Editing a nanobody against an anti-sigma factor antagonist

The target was an anti-sigma factor antagonist from Eubacteriales: MEHVISEYSKDTLTLRVRGEIDHHSAKEVREQADRAICLYRAKEVCLDLSKVEFMDSSGLGLILGRHAKAAELGGRLTVLNPSARVERILTLAGTERLIPIRREKGGEKPKAAKHISQKGRL

The starting binder was a nanobody of 119 residues: QVQLQESGGGLVQSGGSLRLSCAASRNNNPILTMGWYRQAPGNQRELVASIPLLGIPEYVDSVKGRFTISRDIAENTVYLQMNSLNPEDTAVYYCKGLVLLSTGLRDYWGKGTQVTVSS

Modelled complex:
């Protein structure tokens, strides 16, 4: 039911998105995010995508629209902790110049397993 | 299905200018990056210039300062302004678009437009 969990502290609004951002969920995510952005008018708005595995064109549009909404209200949008797939889409679109990407330790342990990979595909 | 159509190629004297255009067919999927590639006879296709949806264009060194890529997002159109052309710029120029589909990222290519620079 709730697609966005908002946390506000020290003029930073963190919006944690849950689930996929696609044409089915994008409207709900947009509306929930906008209510929080408009309510708090935070100087920094962080869109936390750590729980988002999939994003299509609706998700890209949502991110761009929230950047514009935050800027309209005097704030700035940052994307936190996107998956590798989501980050690739954002990078290929060139969004990082307008919408910084930041990675933070959310209290989760770093993934170490990828450093042990072998040259197994020969 | 995204279709790309180039125009603006032709024959020009060395030192001259041409402007290429590439229009993408209407579609509901964003085109993340558009760009120009070229292929001379006997050579591999090479990048000339690319421009993302947002941000700074990228150019191959041999065209920096002479070519300018630009993009009209609303019209899904990319342009290549080519100045100070020389015979080494002679090639077929291809438009490319990187499209975000529901199934993933996919490249689309135009059919190409010939640019010929005479000495």

The site on the target comprised helical residues S57, L60, G61, L64, H67, R88, I89, L92 and A93, and loop residues M55, D56, G94, T95, R97 and L98. Numbering ran sequentially along each chain, without an antibody scheme. Every structure and binding effect described here was computed, not measured. Each edit was made on the current lead, the best design up to that point.

Round 1 tried N28→S in the binder's CDR1, where the asparagine only grazed target S57. Honestly, the mutant looked like a wash for predicted binding, and the lead was unchanged. The serine made no lasting contact, so the original touch probably counted for little.

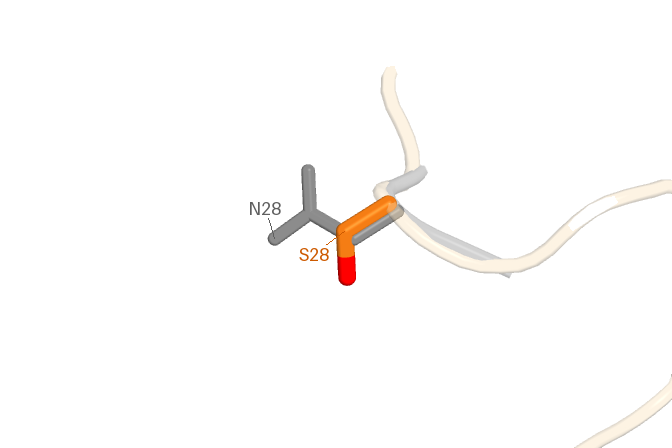
N28→S, with no target residue near enough to draw; close-ups show the old side chain in gray, the new one in orange and target residues in blue. The close-ups each come from a single predicted structure, whose polar contacts are dashed; the discussion ignores those that don't recur across predictions.

Round 2 tried E58→K in CDR2, at a glutamate with no regular target contact. Carrying it, the binder formed a predicted interaction that matched the current lead's, and the edit was dropped. The lysine also stayed clear of the target, which likely explained why reversing the charge mattered so little.

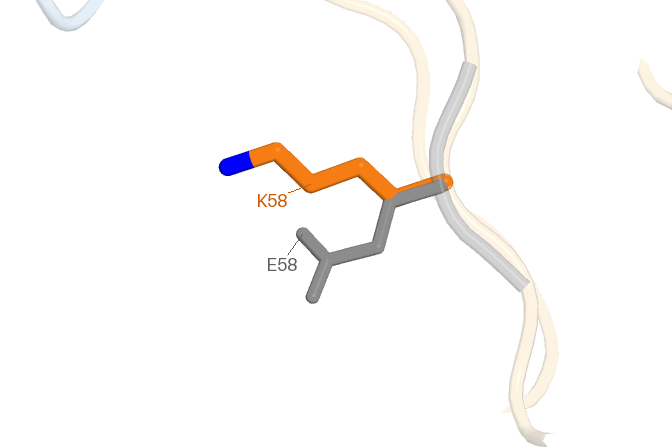
E58→K, with no target residue within drawing range.

Round 3 tried L32→F in CDR1, where the leucine rested against target I89, L92 and A93. The edit amounted to a large downgrade in predicted binding and was discarded. No reliable bound arrangement emerged, so the new contacts could not be read. The rigid ring may have been too bulky for a space that suited leucine.

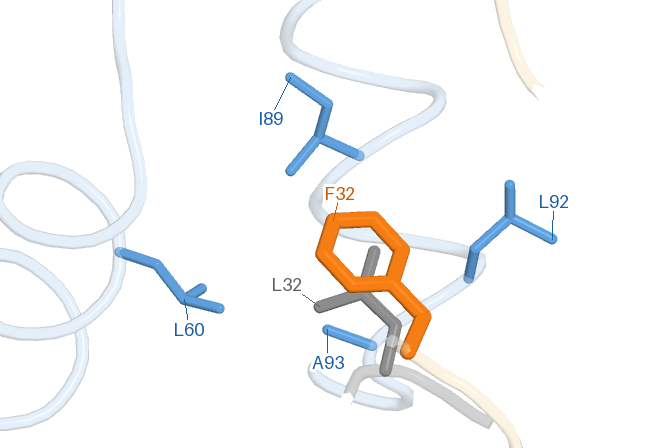
L32→F beside target L60, I89, L92 and A93.

Round 4 tried I56→G in CDR2, removing a side chain that lay against target R97. This variant's computed binding was on par with that of the current lead, which stayed in place. The glycine scarcely reached R97, suggesting that this packing was dispensable.

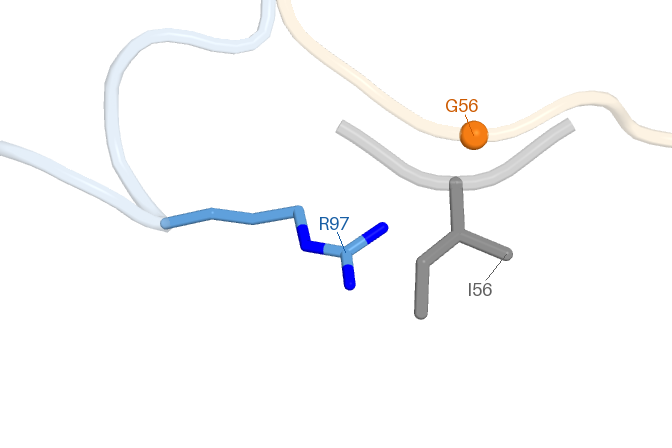
I56→G beside target R97.

Round 5 tried T33→I in CDR1, where the threonine hydrogen-bonded to the backbone of target L92. Against the target, the variant was predicted to perform better, and it became the current lead. The isoleucine gave up the hydrogen bond and packed against L92. Both residues are β-branched, so the swap plausibly kept the local shape while offering a nonpolar partner to a nonpolar side chain.

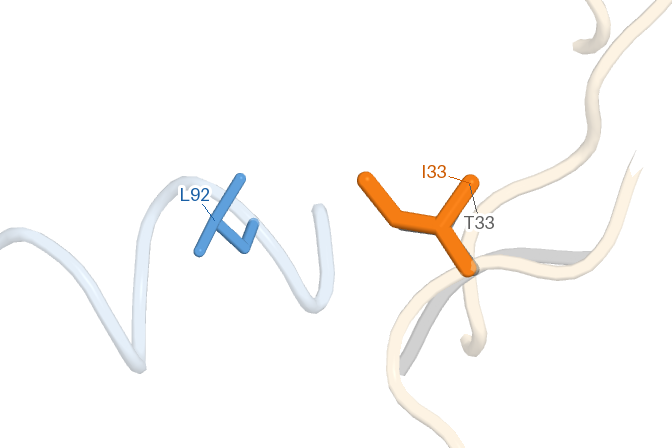
T33→I beside target L92.

Round 6 tried G55→L in CDR2, where the glycine lightly brushed target G94 and R97. Following the edit, the modelled complex was far less stable, and the lead kept its glycine. The leucine found no lasting contact, although binder L54 now touched target G94. Glycine permits backbone angles that other residues resist, and the loop may have needed that freedom.

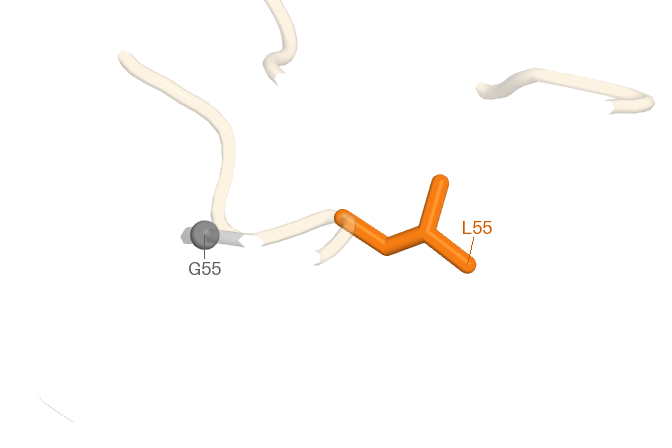
G55→L, with the old binder overlaid on the new pose and no target residue near enough to draw.

Round 7 tried L54→M in CDR2. The leucine packed against target L64 and T95 and shared a backbone-to-backbone hydrogen bond with A93. The mutant looked like an improvement in predicted binding and took over as lead, with I33 retained. Methionine kept those contacts and also reached target L98, which the leucine had touched in the starting design. Its longer, flexible chain probably fitted this hydrophobic patch more fully.

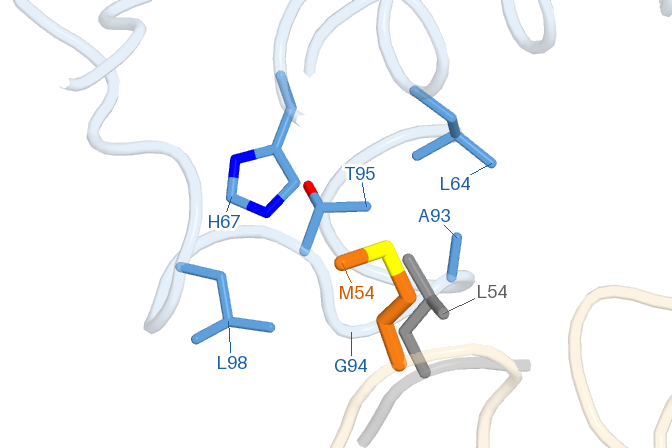
L54→M among target L64, H67, A93, G94, T95 and L98.

Round 8 tried P30→Y in CDR1, where the proline sat against target S57 and L60. With this edit, the predicted interaction was stronger than the current lead's, and Y30 was carried forward alongside I33 and M54. The tyrosine kept both contacts, extended to target G61 and L64, and made a backbone hydrogen bond to S57. Binder L100 also gained packing and a backbone hydrogen bond with S57. The ring likely benefited from the open helix surface at G61, while losing proline may have let the loops settle closer.

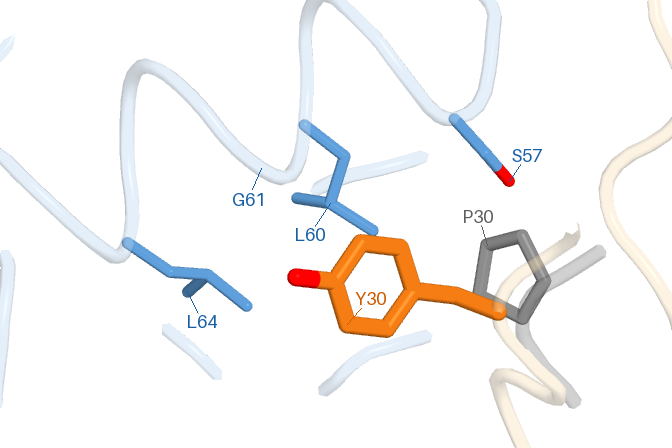
P30→Y beside target S57, L60, G61 and L64.

Round 9 tried L32→T, at the CDR1 leucine still contacting target I89, L92 and A93. This was a downgrade in predicted binding and was not kept. The threonine held L92 and A93 but missed I89, and binder I33 lost its contact with L92. New contacts from binder P52 to target A93 and binder L105 to target I89 did not compensate. Together with the phenylalanine result, this suggested a need for a nonpolar side chain of about leucine's size.

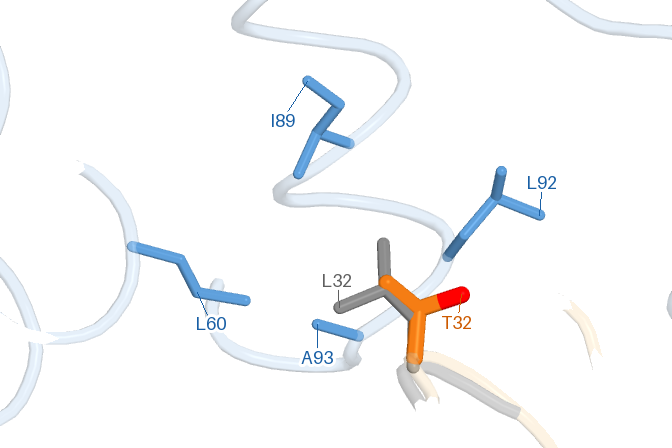
L32→T near target L60, I89, L92 and A93, with the old binder overlaid on the new pose.

Round 10 tried L101→R in CDR3, where the leucine made only glancing contact with target D56. Binding was computed to be level with the current lead's, so the leucine stayed. The arginine likewise just skimmed D56. A nearby opposite charge apparently offered little without a close pairing.

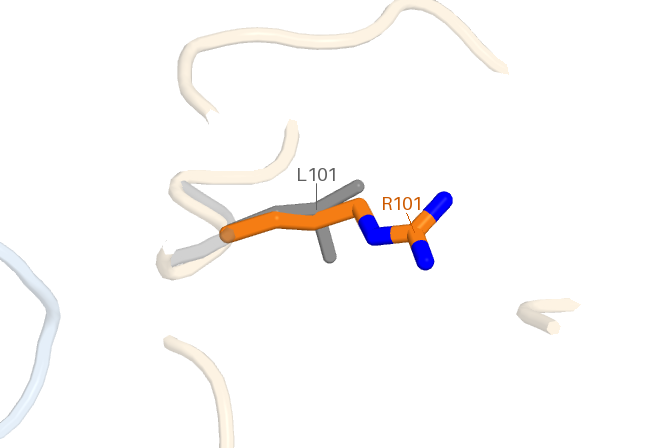
L101→R, with no target residue close enough to appear.

Round 11 tried L100→G in CDR3. The leucine packed against target D56, S57, L60 and I89, and made a backbone hydrogen bond to S57. The variant performed far worse than the current lead in the prediction and was set aside. The hydrogen bond survived, but the position's packing vanished. Binder Y30 also lost target L64 and binder L32 lost target A93, while binder L53 picked up target L60. The leucine side chain seemed to be an anchor that also held its neighbors in position.

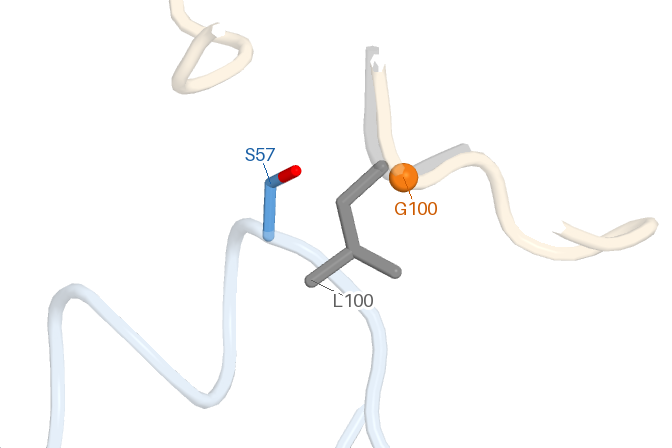
L100→G near target S57, with the old binder overlaid on the new pose.

Round 12 tried N28→Q, at the CDR1 asparagine that grazed target S57. After the edit, the modelled complex was about equally stable, and the lead stood. The glutamine touched S57 just as faintly. With shorter and longer polar replacements both neutral, the position appeared peripheral.

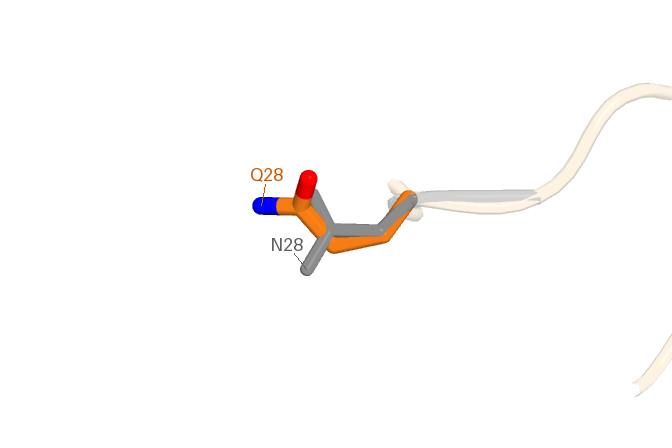
N28→Q, with no target residue near enough to show.

Round 13 tried G55→Q in CDR2, where the glycine now brushed target A93 and G94. The mutant looked like a step backward for predicted binding and was dropped. The glutamine had no consistent contact, and binder M54 came to touch target G94, echoing the shift seen with leucine at 55. Since polar and nonpolar replacements both hurt, loop geometry was a likelier cause than polarity.

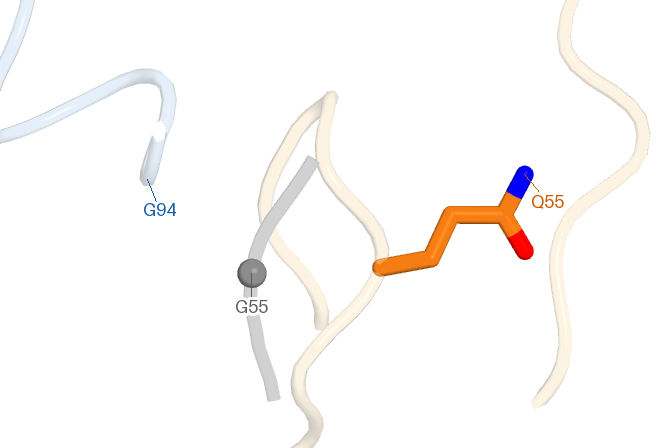
G55→Q beside target G94.

Round 14 tried L53→S in CDR2, where the leucine packed against target A93 and shared a backbone-to-backbone hydrogen bond with it. Carrying the serine, the binder formed a far weaker predicted interaction than the current lead, which was retained. The serine preserved that bond and added another to the A93 backbone, but the packing was gone. The extra bond apparently could not make up for the lost nonpolar bulk.

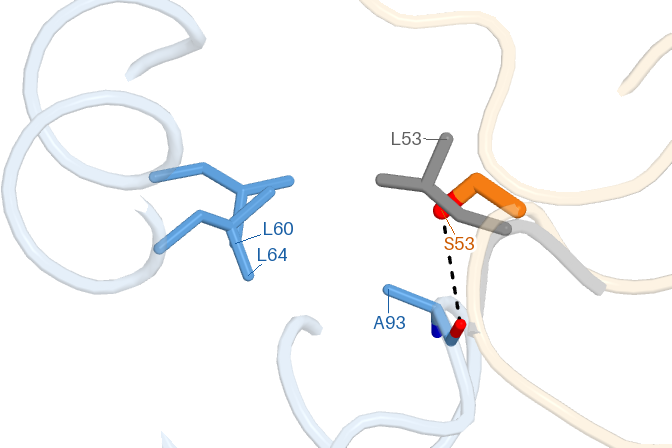
L53→S near target L60, L64 and A93.

Round 15 tried S102→T in CDR3, where the serine just reached target D56. The edit was neutral for predicted binding and was not adopted. The threonine did pack against D56, but one added methyl group beside a charged residue probably contributed little.

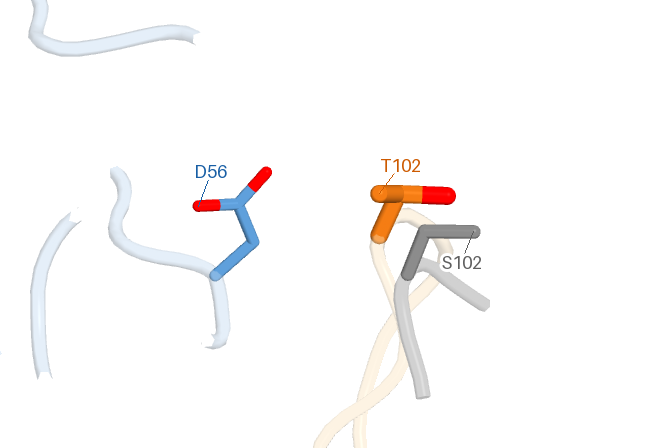
S102→T beside target D56.

The best design overall was the lead from round 8, combining T33→I, L54→M and P30→Y. Its interface was modelled with confidence, and its predicted binding was far better than the starting binder's.

Its sequence was: QVQLQESGGGLVQSGGSLRLSCAASRNNNYILIMGWYRQAPGNQRELVASIPLMGIPEYVDSVKGRFTISRDIAENTVYLQMNSLNPEDTAVYYCKGLVLLSTGLRDYWGKGTQVTVSS

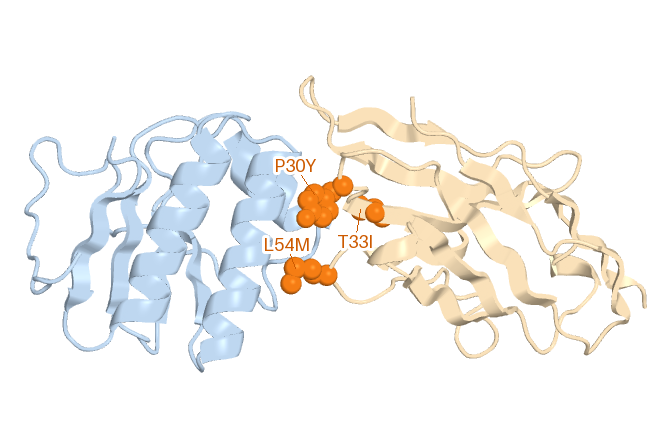
The whole final complex, with the target in pale blue, the binder in pale orange and side chains differing from the start as orange spheres.

For this target, the predictions favored close nonpolar packing over L60, L64, I89, L92 and A93, supported by backbone hydrogen bonds at S57 and A93. On the binder, they favored leucine at 32, 53 and 100, isoleucine over threonine at 33, a flexible methionine at 54, a broad tyrosine ring at 30 and glycine at 55. Binder P52 and L98 also lay in the interface but were never varied, while the edits at binder positions 28, 56, 58, 101 and 102 made little difference. The predictions argued against an aromatic ring at 32, a small or polar replacement for the anchoring leucines, and a sizeable side chain at 55.